Student: The target is an HTH hxlR-type domain-containing protein from Lactobacillaceae.

Target sequence: MVMRDLNMGTKAGLAVISDKWSALILLNLTGDYQGFMTLRESVRGIGTFKLLIKLATLTRLGLVADTSDYQYKLTLDGQYFQQVLLNLDGWGDRQLRQTTRLSLTNH

Starting minibinder: QELEVFAKLERIAEEVLEEDDEDEDDEGGGDEDDVELFRRFTKAFKKFLKKSGRFSDSADKLFRRFERQFRAALKQ

Here is the predicted structure of the unmutated complex.
Amino acid sequence: MVMRDLNMGTKAGLAVISDKWSALILLNLTGDYQGFMTLRESVRGIGTFKLLIKLATLTRLGLVADTSDYQYKLTLDGQYFQQVLLNLDGWGDRQLRQTTRLSLTNH
Amino acid sequence: QELEVFAKLERIAEEVLEEDDEDEDDEGGGDEDDVELFRRFTKAFKKFLKKSGRFSDSADKLFRRFERQFRAALKQ
């Protein structure tokens, strides 16, 4: 069916991207393990309960790996997904610069 | 089955988070707010377990793992 609805893979990706906290968590992780408290401090404004819930979801999705000592890192899929977020940011930055140029142009 | 229980856990948690955001999700989220959020989540999830009847072993394991993580984080 070719309709206005999105493919399931696209829906899944957008669900992750559209969640501000999940996106921020992915952007503040690396391929190296780091502790829960360090991550919470890096994601300004997130509370303990929200961070735990979001990490559980990201781990189930295969984007984050955890340890029994509550260390977290990006998986290879997570690093790939982080690059998707960075590419989106890059496009947005170019649009904002173009809009700023247009706003500064007088007639 | 395990994925279904996980998805419900996540949905219940998201509903609790949405209620908190509407009320006073300001800059001052303290330890008491996290504890109250966890209590609401625990209550809602236990109601789900009572209605479901199946998957209770898998759900209990997921909840216990989550509870241990939450308690450990609060001790920091």

All structures and binding effects discussed here are predictions, not measurements.

Is V35E with A73L a neutral change as far as binding goes?

Tutor: No, it's predicted to be beneficial. On binder helix 3, Ala73 touches only the target's Phe36, whereas leucine also reaches Leu52 and Tyr70. Binder position 35, on helix 2, makes no steady contact before or after, so fuller hydrophobic packing at 73 is the likelier explanation, though neither mutation is isolated. The gain comes despite binder Arg65 and Gln69 losing polar links to target Asp66 and Tyr72. This variant becomes the parent.

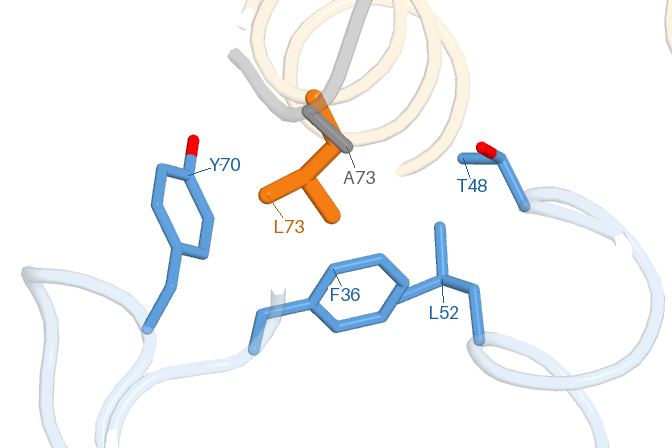
A73L beside target Phe36, Thr48, Leu52 and Tyr70, with the old side chain gray, the new one orange and target residues blue. These views use one predicted model apiece and draw its polar contacts as dashes; some don't hold up in repeat predictions, and the text doesn't count them.

Student: Would F6D with A7G strengthen the binder's grip?

Tutor: No, predicted binding stays roughly where it was. On helix 1, Phe6 rests against the target's Arg60, and aspartate gives that up. Position 7 has no lasting contact either way. The Phe6 contact seems dispensable, but the parent stays.

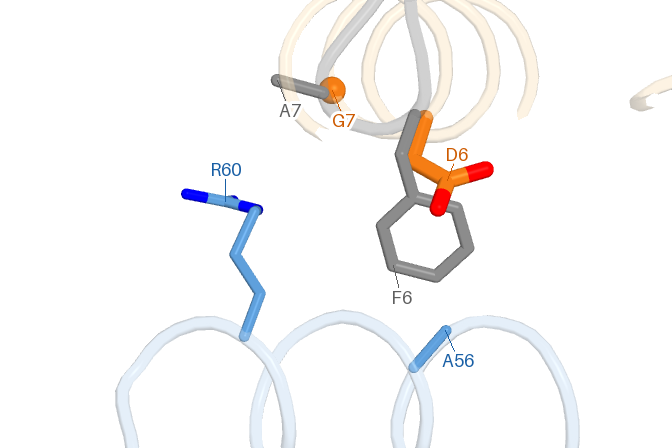
F6D and A7G, with target Ala56 and Arg60.

Student: How would E10D with L37T change engagement with the target?

Tutor: It greatly weakens predicted engagement. Glu10, on helix 1, packs against target Ala56 and Arg60 and forms a salt bridge with the arginine; the shorter aspartate meets Ile53 instead. On helix 2, Leu37 lies against target Phe49, which threonine hardly reaches. Either loss could matter, and neither mutation is kept.

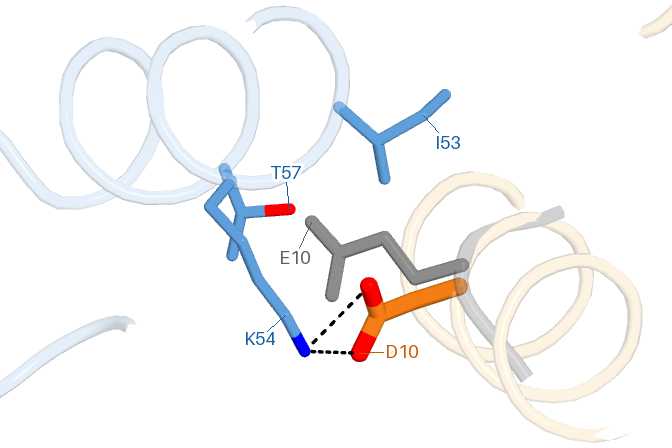
E10D near target Ile53, Lys54 and Thr57, with the old binder laid onto the new pose.

Student: Is A72S with L73N neutral for binding?

Tutor: No, it's predicted to be highly detrimental. Binder position 72 only grazes target Tyr70 as either residue. Asn73 keeps target Phe36 but loses Leu52 and Tyr70, suggesting that a polar amide is a poor substitute for leucine on this hydrophobic patch.

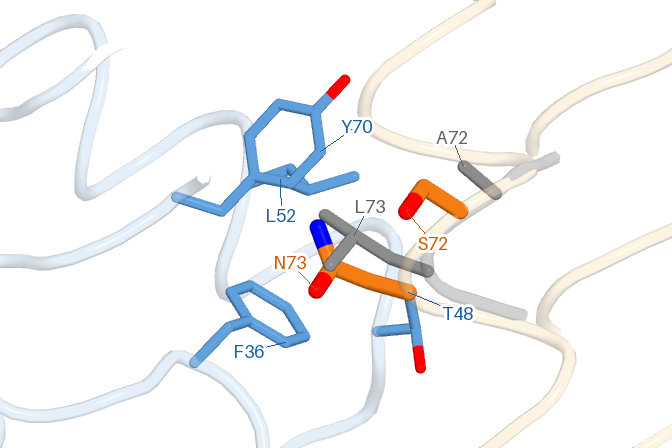
L73N and A72S, with target Phe36, Thr48, Leu52 and Tyr70.

Student: Would D21E tighten the grip?

Tutor: No, modelled binding is about the same. Either acid at this helix 1 position forms a salt bridge with the target's Lys50, so the extra length appears to add nothing. The parent keeps Asp21.

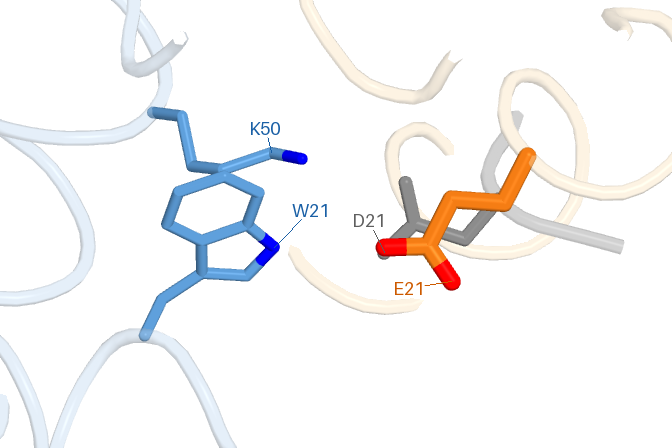
D21E, with target Trp21 and Lys50.

Student: How would E14Y affect engagement?

Tutor: It leaves predicted engagement essentially unchanged. Glu14, on helix 1, touches target Ile53, pairs with the charge of Lys54 and hydrogen-bonds to Thr57. Tyrosine retains the packing and hydrogen bond, and its added packing against Thr57 may offset the lost salt bridge. Glu14 stays.

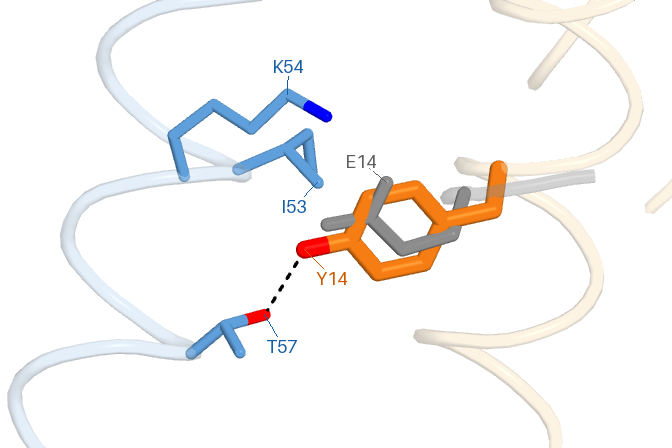
E14Y, with target Ile53, Lys54 and Thr57.

Student: Is F41V with L73E a neutral change?

Tutor: No, the prediction is far worse. In the parent, Phe41 on helix 2 meets target Phe49, while Leu73 covers target Phe36, Leu52 and Tyr70. The variant cannot be placed reliably on the target, so its contacts are unknown. Shrinking one hydrophobic side chain and charging another plausibly undermines both patches.

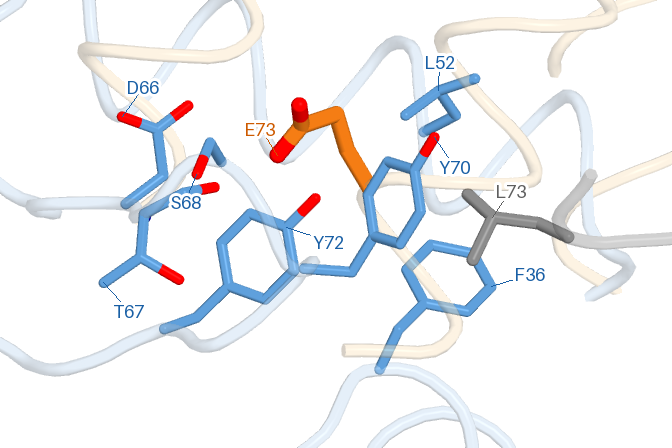
L73E laid onto the earlier design's pose, with target residues including Phe36, Leu52 and Tyr70.

Student: Would E10D with D34Q strengthen the hold on the target?

Tutor: No, it weakens the predicted grip. On helix 2, Gln34 preserves what aspartate does, sitting against target Gly47 and Thr48 and hydrogen-bonding to the backbone of Thr48 and Phe49. Binder Asp10, however, loses target Ala56 and Arg60 and only brushes Ile53 and Thr57. That points toward position 10 without proving it responsible.

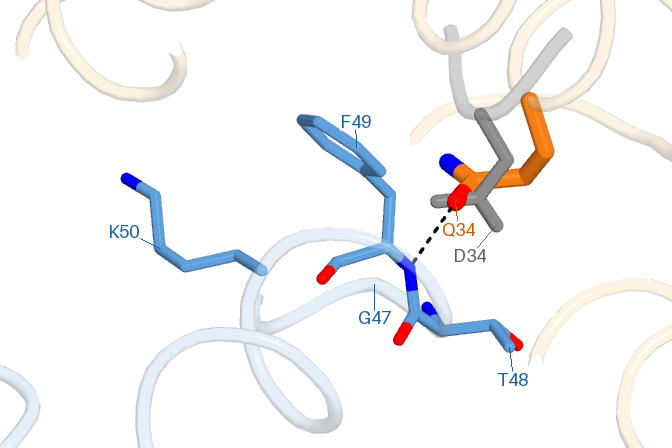
D34Q, with target Gly47, Thr48, Phe49 and Lys50.

Student: How would L73E alone change engagement?

Tutor: It weakens computed engagement. Glutamate keeps target Phe36 but loses Leu52 and Tyr70, as asparagine does, and a restored hydrogen bond from binder Gln69 to target Tyr72 doesn't compensate. This isolates the value of Leu73 and suggests that F41V adds damage of its own when the two mutations are combined.

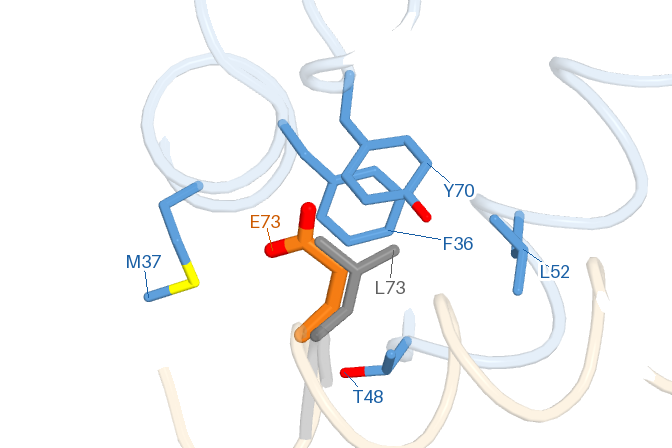
L73E, with target Phe36, Met37, Thr48, Leu52 and Tyr70.

Student: Is E10L neutral as far as binding goes?

Tutor: No, it's predicted to be beneficial. Leucine still packs against target Ala56 and Arg60, although the salt bridge is gone. Reaching the alanine and the arginine's hydrocarbon stem may matter more than pairing charges, which would also fit the poor showing of variants with the shorter, polar aspartate. Leu10 joins the parent.

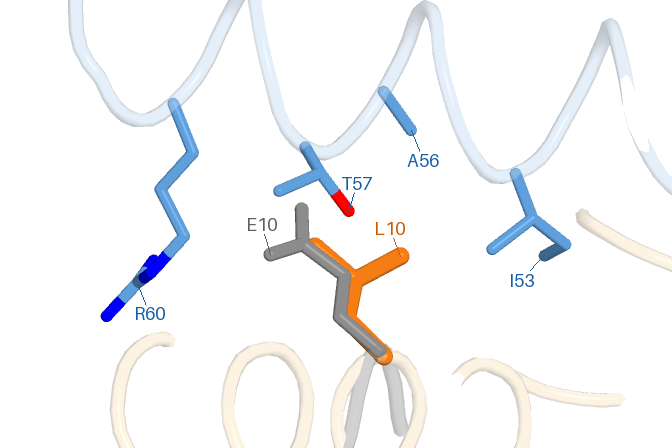
E10L, with target Ile53, Ala56, Thr57 and Arg60.

Student: Would L10T with F41W strengthen the grip?

Tutor: No, it's expected to weaken it. Binder Thr10 only skims the target around Ala56 and Arg60, where leucine packs. Trp41 still meets target Phe49, but binder Phe66 loses its contacts with Phe49, Leu52 and Ile53. Threonine may be too small, or the bulky tryptophan may disturb its neighbours; this pair cannot separate the two.

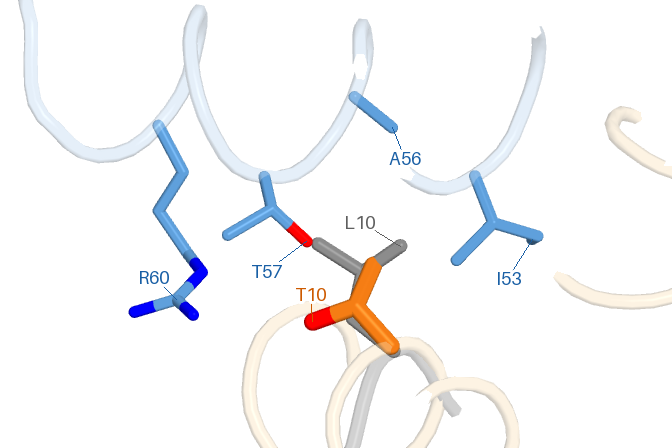
L10T, with target Ile53, Ala56, Thr57 and Arg60.

Student: What would L17Y with F38L do to engagement?

Tutor: It sharply weakens modelled engagement. On helix 1, Tyr17 keeps leucine's contacts with target Phe49, Lys50 and Ile53, and adds packing and a hydrogen bond to Lys54. Yet Leu38, on helix 2, nearly loses the contact that phenylalanine makes with target Phe49. Binder Glu14 also stops packing against target Ile53 and Lys54, and binder Leu10 shifts from Arg60 to Ile53. Crowding by tyrosine or the missing ring at 38 could be responsible.

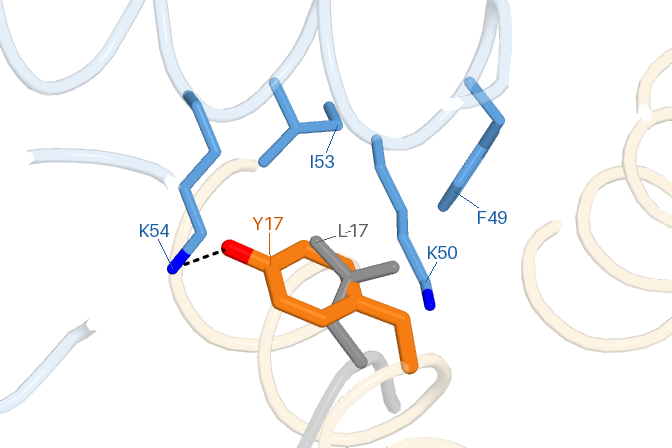
L17Y, with target Phe49, Lys50, Ile53 and Lys54.

Student: Is F66Y a neutral change?

Tutor: No, it's predicted to be detrimental. Phe66, on helix 3, nestles against target Phe49, Leu52 and Ile53. Tyrosine touches Leu52 and Ala56 instead. Its hydroxyl is probably hard to accommodate in this nonpolar setting, shifting the ring away from Phe49.

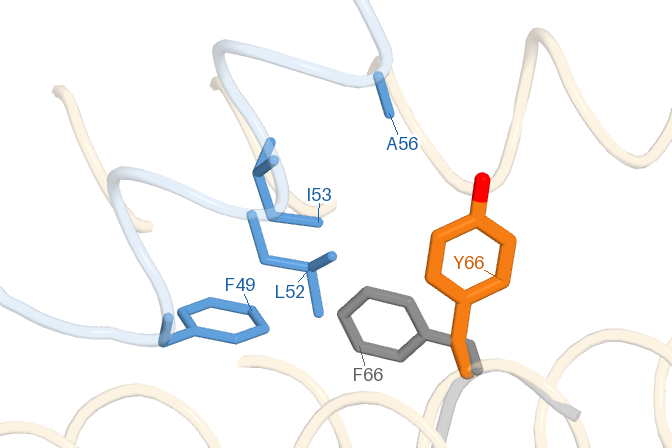
F66Y, with target Phe49, Leu52, Ile53 and Ala56.

Student: Would F41H give a stronger grip?

Tutor: No, the predicted grip is much weaker. Binder Phe41 lies against target Phe49, but with histidine no trustworthy bound arrangement emerges. A smaller, more polar ring may fail to support either that contact or the binder's own core.

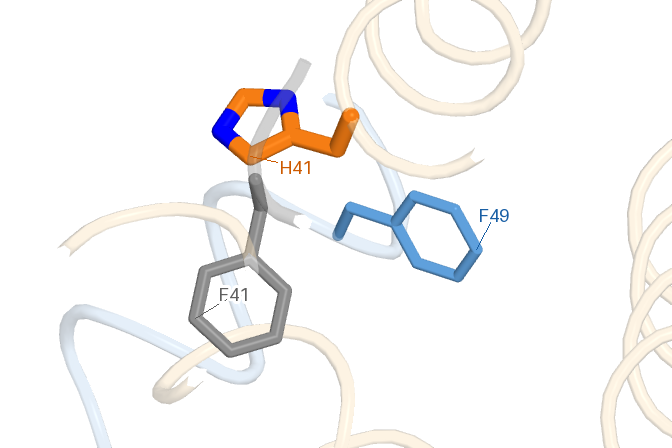
F41H, with target Phe49.

Student: How would L37M with L74M change engagement?

Tutor: It leaves computed engagement about where it was. Like the leucines they replace, binder Met37 meets target Phe49, and Met74, on helix 3, meets target Thr48. Both sites seem to accept another hydrophobic chain of similar size. The parent is unchanged.

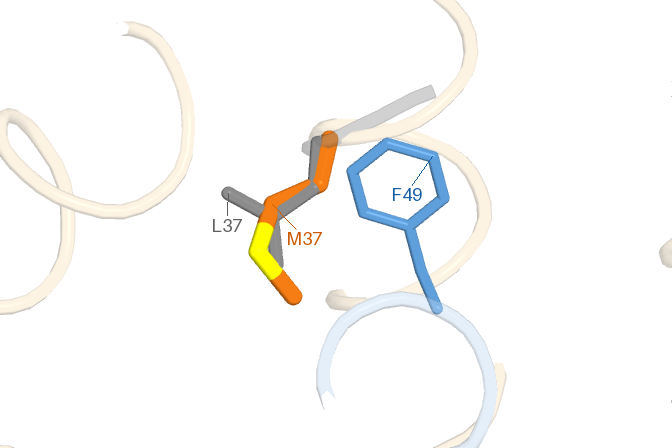
L37M, with target Phe49.

Student: Is F6E with L17E neutral for binding?

Tutor: No, it's expected to be detrimental. Binder position 6 loses only faint contacts with target Ala56 and Arg60. Glu17 retains leucine's partners and gains a salt bridge to target Lys54, but binder Glu14 loses its own bridge to that lysine, along with its packing. The variant may merely swap bridges while placing a charge beside the target's hydrophobic Phe49 and Ile53.

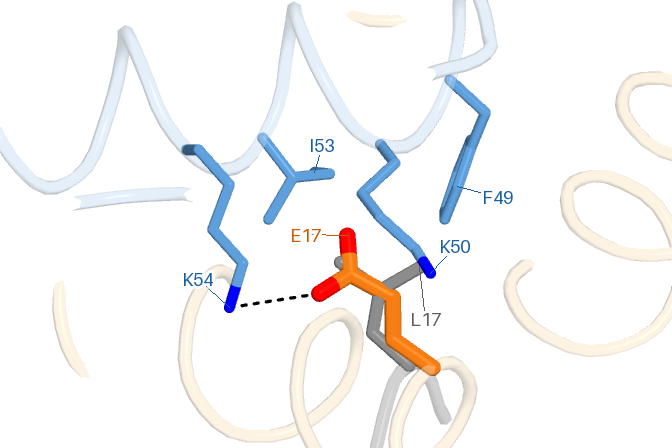
L17E, with target Phe49, Lys50, Ile53 and Lys54.

Student: Would L17I with L74M strengthen how the binder grips the target?

Tutor: Yes, it strengthens predicted binding. Ile17 keeps target Phe49, Lys50 and Ile53 and also reaches Lys54, while Met74 preserves the contact with target Thr48. Target Lys50 gains a salt bridge from binder Asp20 and packing from binder Leu37. Since L74M brings no gain alongside L37M, isoleucine's different branching is the likelier cause, though it isn't tested alone. Both mutations are kept.

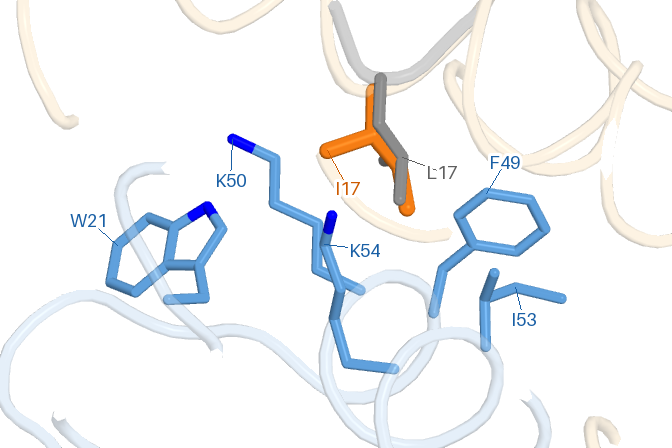
L17I, with target Trp21, Phe49, Lys50, Ile53 and Lys54.

Student: Which design is best overall?

Tutor: That variant, carrying E10L, L17I, V35E, A73L and L74M. It is predicted to bind far better than the starting design, and its interface is modelled with confidence.

Final sequence: QELEVFAKLLRIAEEVIEEDDEDEDDEGGGDEDDEELFRRFTKAFKKFLKKSGRFSDSADKLFRRFERQFRALMKQ

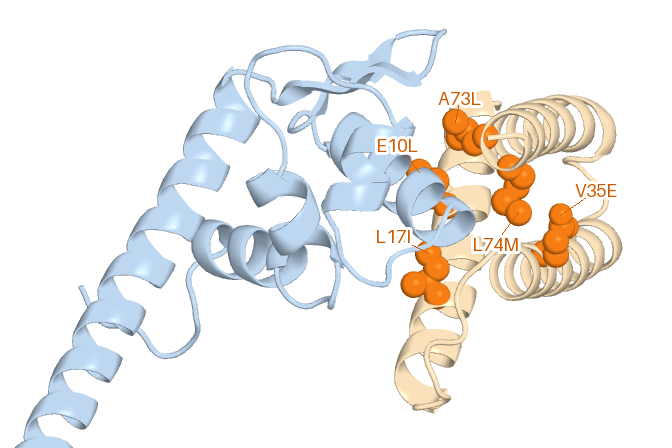
The final complex, with the target pale blue, the binder pale orange and side chains that differ from the start as orange spheres.

Student: What does this target want from a binder?

Tutor: The predictions favor hydrophobic cover over the target's Phe49 and Ile53, supplied by binder Ile17, Leu37, Phe38, Phe41, Phe66 and Phe70. They also favor leucine at binder position 10, against target Ala56 and Arg60, and at 73, against target Phe36, Met37, Leu52 and Tyr70.

Around that packing, binder Glu14 pairs with target Lys54, binder Asp20 and Asp21 pair with target Lys50, and binder Asp34 hydrogen-bonds to the target backbone at Thr48 and Phe49. Binder positions 6, 14, 21 and 74 appear to allow some variation.

Single mutations argue against histidine at 41, tyrosine at 66 and glutamate at 73. Paired mutations, less conclusively, argue against short polar residues at 10, 37 and 73, smaller side chains at 38 and 41, and tyrosine or glutamate at 17. Where the target is nonpolar, the predictions favor a well-fitted hydrophobic side chain over an extra hydrogen bond or salt bridge.